A tryptophan sits in a surface loop of our target, the polymerase nucleotidyl transferase domain-containing protein from Cyanophyceae. Its broad ring lies at a site that also offers a helix with greasy side chains and strands bearing aspartates. Our binder is a nanobody, mutated one position at a time, and each mutant is compared with the baseline, the best design so far. Every structure and verdict here comes from computer prediction, with nothing measured at the bench.

Target sequence: MNINQLIQEKREEIIMIAAKHGASNLRIFGSVARGEADENSDLDLLIDYDSKKRSPWFPLRLIRELETLLGCKVDIVTEQGLKDRIKERVLQEAMRL

Starting nanobody: QVQLVESGGGLVQPRGSLRLSCAASGFTFSLYIMSWYRQAPGKEREMVSTIMKNGGITNYSDSVKGRFTISRDNAKNTVYLHMNSLKPEDTAVYYCNAYRRGSEPWGQGTQVTVSS

Predicted structure:
Amino acid sequence: MNINQLIQEKREEIIMIAAKHGASNLRIFGSVARGEADENSDLDLLIDYDSKKRSPWFPLRLIRELETLLGCKVDIVTEQGLKDRIKERVLQEAMRL
Amino acid sequence: QVQLVESGGGLVQPRGSLRLSCAASGFTFSLYIMSWYRQAPGKEREMVSTIMKNGGITNYSDSVKGRFTISRDNAKNTVYLHMNSLKPEDTAVYYCNAYRRGSEPWGQGTQVTVSS
């Protein structure tokens, strides 16, 4: 599976699913963003979200829906969830969805 | 052998505190999203709290926000639920759940009873 092609084909659906769960400003980082992904790689997404709007199901339902759509493992982080030592590298490599 | 074992339940007075633990074995704990659920007699199982694999995102049901805290220690393969200001409505069997695509083991549960 070419994960980059799949992400482009499903771009609007990914954004709609994320918005339904209160997530926005989706950015891809990690092996997919660096062009190092293989068929076993996770999709790493950096997001913003409104903490006042999140349900008790966040982020589990978001992850499940994206995994179903894309057929691969999905990991979700926020800037606050990034360790300080890697935060700048992640933000520099991040590719806006 | 995949296993989740909850502990720390018991009988507690209202406004009391408990700490639940869930010890994991048989899988790579650090790759899983961990959650606590609970089920009171005659009611459906409901989510209590969720924590991402790096601990960066935590979430809580409205009924426990401000009173419960979820945390995890990936070195000990353990997730915790610190329960403060307990109410009789918190009485339930509490279940540990782990999630990764293709794998969602459950624990057997630990009883928490808050006296009325």

Residues are numbered sequentially along each chain, without an antibody numbering scheme.

Problem: The binder's Lys53, in CDR2, forms a salt bridge with the target's Asp75. What happens with K53Q, which removes the charge?

Solution: The mutant comes out ahead in the prediction and becomes the baseline. Gln53 hydrogen-bonds to the backbone of the target's Ile76, and the pose shifts. The binder's Arg101 now pairs with Asp75 and neighboring aspartates, so the gain may come from the rearrangement as a whole.

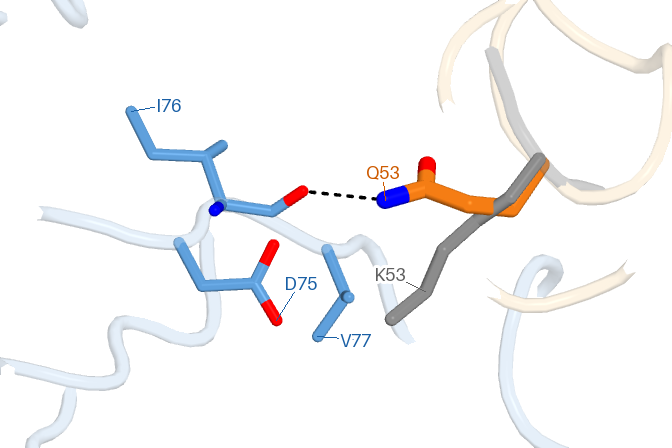
K53Q near the target's Asp75, Ile76 and Val77, with the old binder laid onto the new pose, the old side chain gray, the new one orange and target residues blue. Only one of the repeated predictions is pictured each time, with dashes for its possible hydrogen bonds; the text counts only contacts that most of the models share.

Problem: In CDR3, the binder's Arg101 makes salt bridges with the target's Asp42, Asp44 and Asp75. How does R101I fare?

Solution: It is predicted to be strongly deleterious, and no reliable binding pose emerges. Isoleucine is short and nonpolar, and probably leaves this cluster of negative charges without a partner.

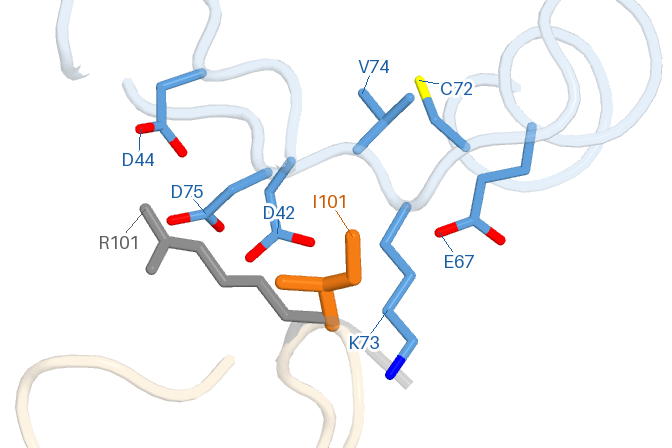
R101I laid onto the earlier pose, near the target's Asp42, Asp44 and Asp75.

Problem: The binder's Tyr99, also in CDR3, rests against the target's Leu60 and Ile63 and hydrogen-bonds to Glu67. What does Y99R do?

Solution: It scores below the baseline. Arg99 forms a salt bridge with Glu67, but the ring's packing is gone, as is the bridge from the binder's Arg101 to Asp75. This helix seems to suit a residue that covers its hydrophobic face while also reaching the glutamate.

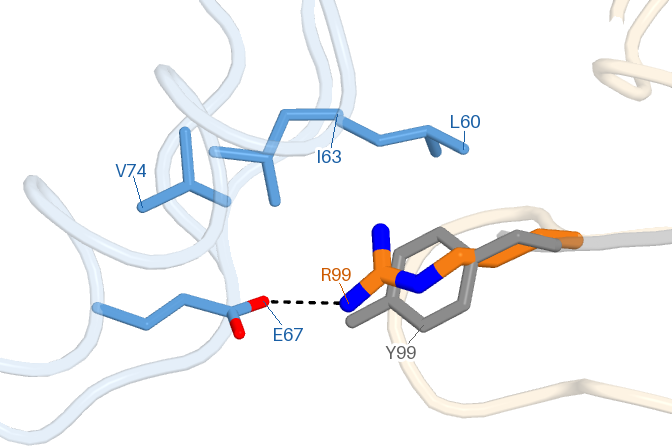
Y99R with the target's Leu60, Ile63 and Glu67.

Problem: The binder's Asn59, in CDR2, hydrogen-bonds to the target's Arg54 and the backbone of Phe58. What is the effect of N59F?

Solution: The mutant falls far behind in the prediction, with no dependable pose. A phenyl ring cannot replace the amide's hydrogen bonds, and it may also be too bulky to sit against this loop.

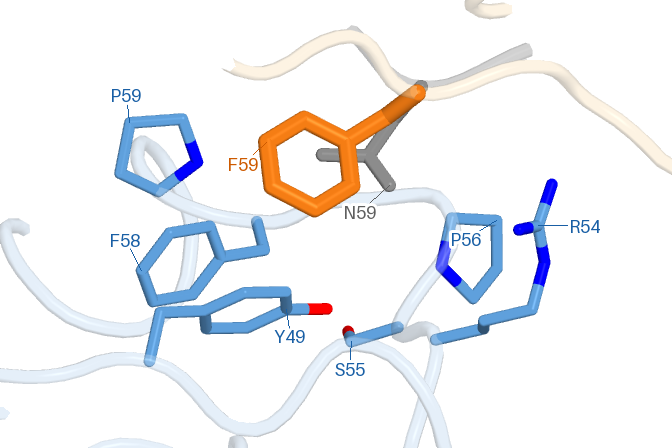
N59F with the target's Arg54, Phe58 and Pro59.

Problem: The binder's Met52, in CDR2, lies against the target's Phe58, Pro59, Ile76, Val77 and Thr78. Where does M52S land?

Solution: It scores above the baseline and replaces it, so we now carry K53Q/M52S. Ser52 makes no lasting contact with the target, and the binder's Tyr99 loses touch with Ile63. The contacts do not explain the gain, though a smaller residue might let the surrounding loop settle more comfortably.

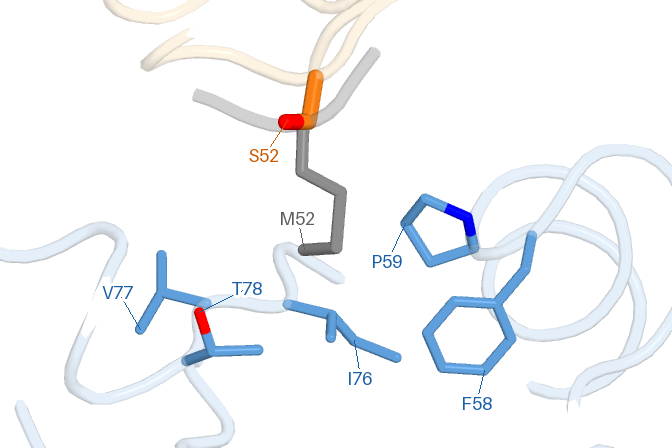
M52S with the target's Phe58, Pro59, Ile76, Val77 and Thr78.

Problem: The binder's Ile57, in CDR2, nestles against the target's Tyr49 and Phe58. How does the interface respond to I57K?

Solution: The mutation is predicted to be highly deleterious, and the complex has no trustworthy pose. Lysine likely suits these aromatic rings poorly, and it would bring a positive charge near the target's Arg54.

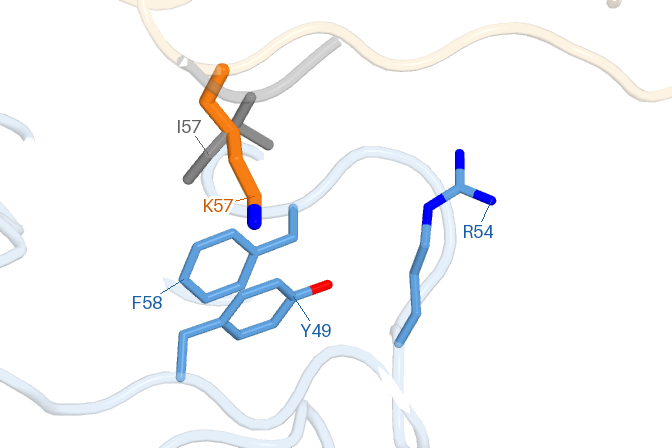
I57K with the target's Tyr49, Arg54 and Phe58.

Problem: Next door, the binder's Thr58 hydrogen-bonds through its backbone to the target's Arg54. What follows from T58V, which trades a hydroxyl for a methyl?

Solution: The change is predicted to be neutral, and the baseline keeps threonine. Val58 makes the same backbone bond, which suggests that the hydroxyl contributes little.

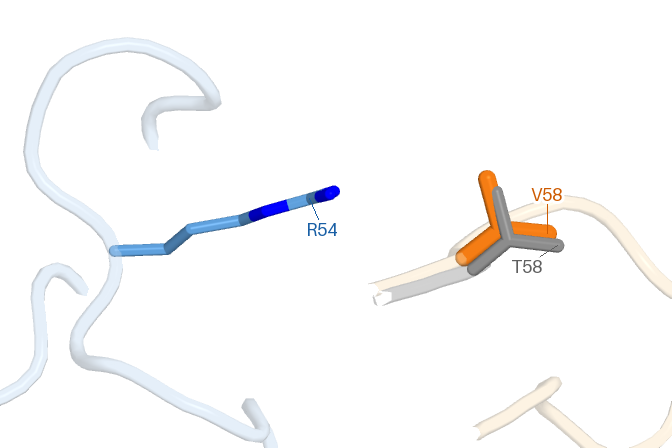
T58V with the target's Arg54.

Problem: The binder's Arg101 still pairs with the target's Asp42, Asp44 and Asp75, and also lies along Lys73. What about R101N, which is polar but uncharged?

Solution: This mutant scores far below the baseline. Asn101 hydrogen-bonds to Asp42 and touches Lys73, but the salt bridges are gone. Polarity alone appears to be a poor substitute for arginine's charge and reach.

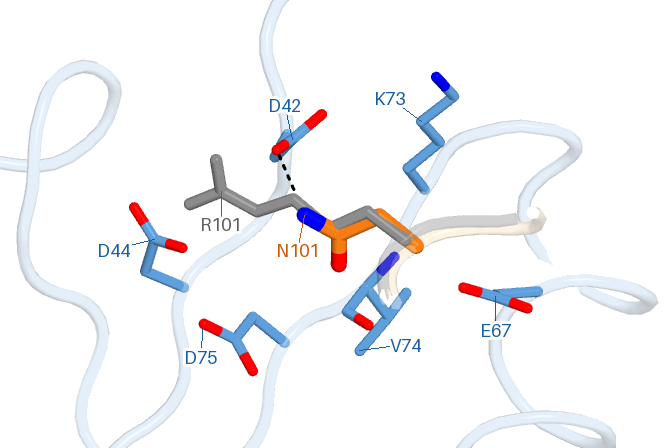
R101N with the target's Asp42, Asp44, Lys73 and Asp75.

Problem: R101Y puts a large aromatic in place of that same aspartate-binding arginine. How does it compare?

Solution: It comes out behind in the prediction, though by less than isoleucine or asparagine. Tyr101 lies against the target's Glu67, Gly71, Cys72 and Lys73 and hydrogen-bonds to the Gly71 backbone, while the binder's Arg100 picks up a salt bridge to Asp42. These contacts may partly offset the lost charge.

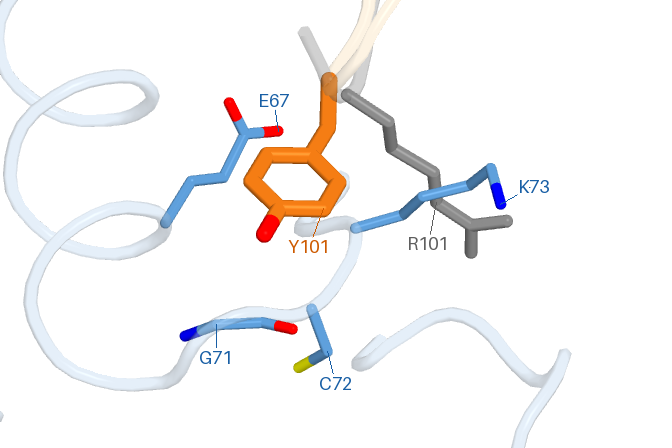
R101Y with the target's Glu67, Gly71, Cys72 and Lys73, the old binder laid onto the new pose.

Problem: The binder's Thr58 meets the target only through its backbone bond to Arg54. What happens when T58Y enlarges the side chain?

Solution: The prediction puts it far behind. Tyr58 touches the target's Pro59 and hydrogen-bonds to Asp75 and the Ile76 backbone, but the pose shifts and the Arg54 bond disappears. The binder's Met47 and Thr50 also lose the target's tryptophan, Trp57. The ring apparently gains its contacts by displacing a better arrangement.

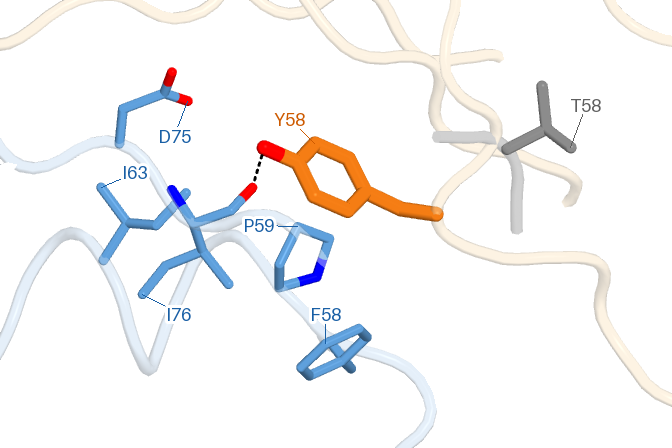
T58Y with the target's Pro59, Asp75 and Ile76, the old binder laid onto the new pose.

Problem: The binder's Gly56, in CDR2, only grazes the target's Tyr49. What does G56I bring?

Solution: It is predicted to be deleterious. Ile56 merely brushes the target's Tyr49 and Gln80, and the binder's Arg101 loses its bridge to Asp75. A branched, nonpolar side chain seems to gain little beside these polar groups.

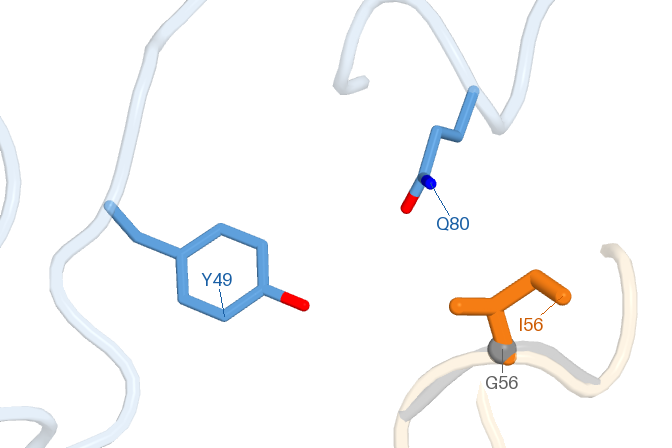
G56I with the target's Tyr49 and Gln80.

Problem: T58S removes a methyl from the binder residue whose backbone binds the target's Arg54. What is the result?

Solution: It scores about level with the baseline and is not carried forward. Ser58 retains the backbone bond. Together with valine and tyrosine, this suggests that the position mainly needs to stay small.

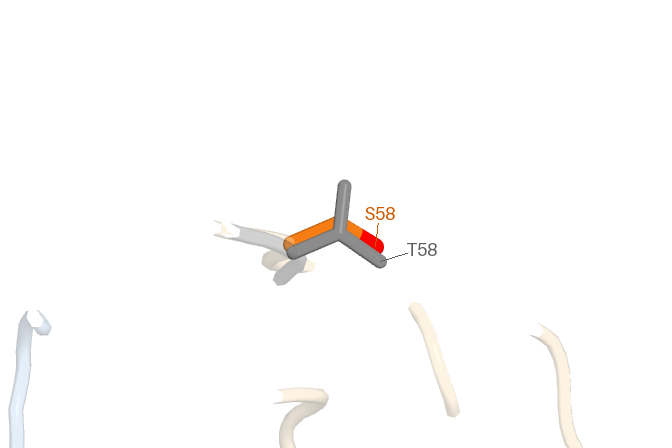
T58S, with no target residue close enough to be drawn.

Problem: The binder's Thr50, in CDR2, contacts the target's Trp57 and Leu60. How does the longer side chain of T50M do?

Solution: The predicted effect is neutral, so threonine stays. Met50 touches the same residues. Elsewhere, the binder's Asn59 gains a hydrogen bond to the Trp57 backbone and its Ile33 loses contact with Leu60, changes that may roughly cancel.

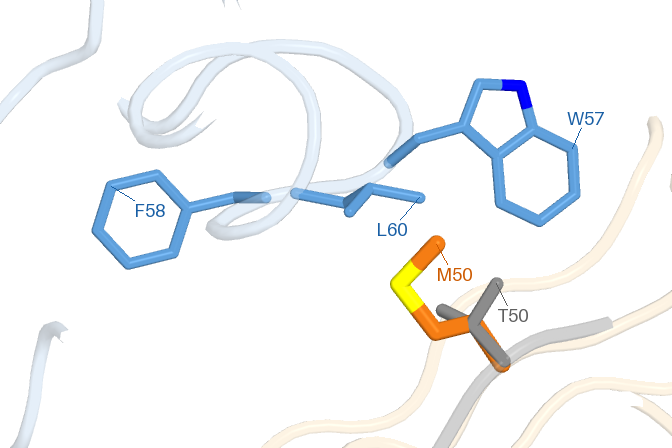
T50M with the target's Trp57, Phe58 and Leu60.

Problem: I57L swaps the binder's isoleucine, seated against the target's Tyr49 and Phe58, for its isomer. Where does that leave the design?

Solution: The mutant scores below the baseline. Leu57 keeps both aromatic contacts and adds the target's Arg54, so the contacts offer no clear explanation. Isoleucine branches closer to the backbone, which may give a better fit or a steadier loop.

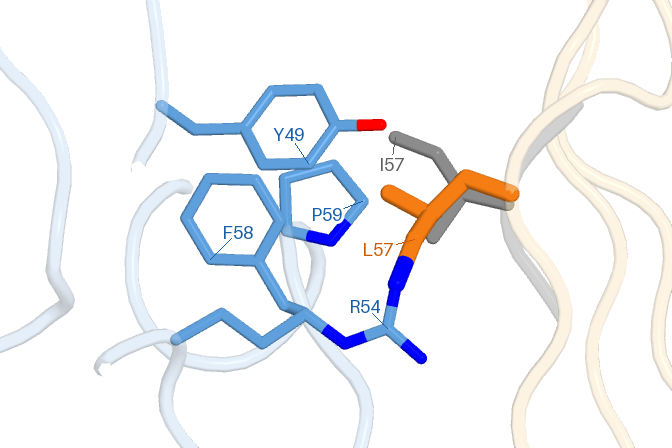
I57L with the target's Tyr49, Arg54 and Phe58.

Problem: In the current baseline, the binder's Asn59 leans on the target's Trp57 and hydrogen-bonds to the Phe58 backbone. What does N59I do?

Solution: It is predicted to be severely deleterious, leaving no credible pose. Isoleucine is much closer to asparagine in size than phenylalanine is, so the likelier common cause is loss of the hydrogen-bonding amide.

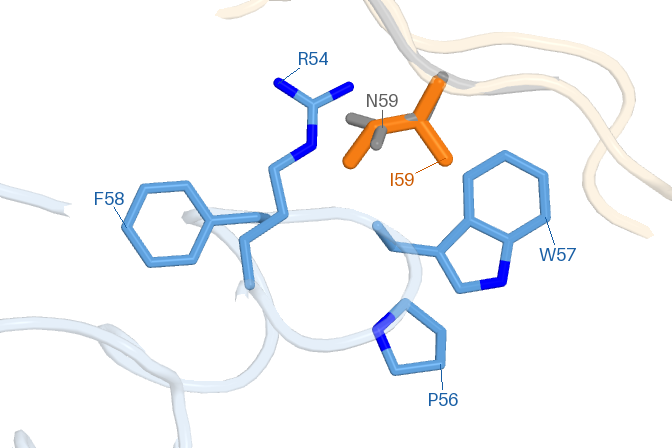
N59I laid onto the earlier pose, near the target's Arg54, Trp57 and Phe58.

Problem: The binder's Gly56 has no side chain and hardly reaches the target's Tyr49. What happens when G56E adds a carboxylate?

Solution: The mutation is predicted to be beneficial and joins the baseline. Glu56 hydrogen-bonds to the target's Tyr49 and Thr78, and lies against both of them and Gln80. Unlike isoleucine, glutamate has a flexible stem and a polar tip, which plausibly lets it reach and pair with those hydroxyls.

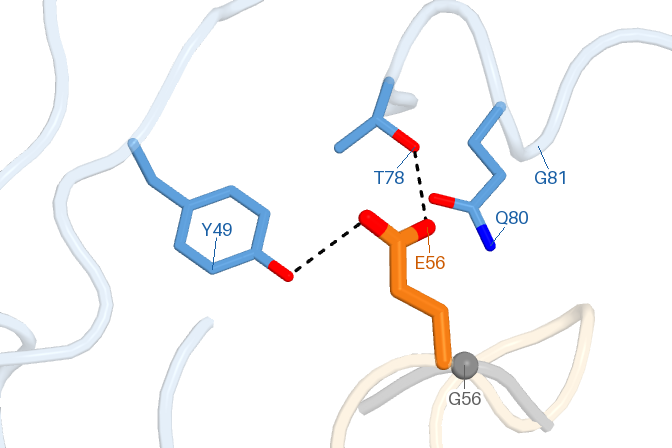
G56E with the target's Tyr49, Thr78 and Gln80.

The best design is therefore M52S/K53Q/G56E. It scores far above the starting nanobody, and its interface is predicted with confidence.

Final nanobody: QVQLVESGGGLVQPRGSLRLSCAASGFTFSLYIMSWYRQAPGKEREMVSTISQNGEITNYSDSVKGRFTISRDNAKNTVYLHMNSLKPEDTAVYYCNAYRRGSEPWGQGTQVTVSS

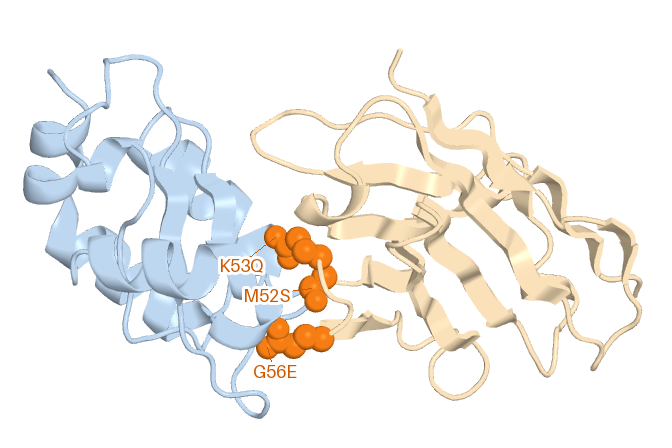
The final complex, with the target pale blue, the binder pale orange and the side chains that differ from the start shown as orange spheres.

So what does this target want? In CDR3, the predictions favor arginine at binder position 101, facing the target's Asp42, Asp44 and Asp75, and tyrosine at 99, covering Leu60 and bonding to Glu67. In CDR2, they favor asparagine at 59 for the backbone of the target's Phe58, isoleucine at 57 for the rings of Tyr49 and Phe58, and glutamate at 56 for the hydroxyls of Tyr49 and Thr78. Glutamine at 53, bonding to the target's Ile76 backbone, is preferred to lysine, and a small serine at 52 to methionine.

Binder position 58 tolerates threonine, serine or valine, and position 50 takes threonine or methionine against the target's Trp57. The predictions disfavor losing the charge at 101, hydrophobic residues at 56 or 59, a large ring at 58, arginine at 99, and lysine or even leucine at 57. Added contacts look useful here only when they suit the local chemistry and leave the main anchors in place.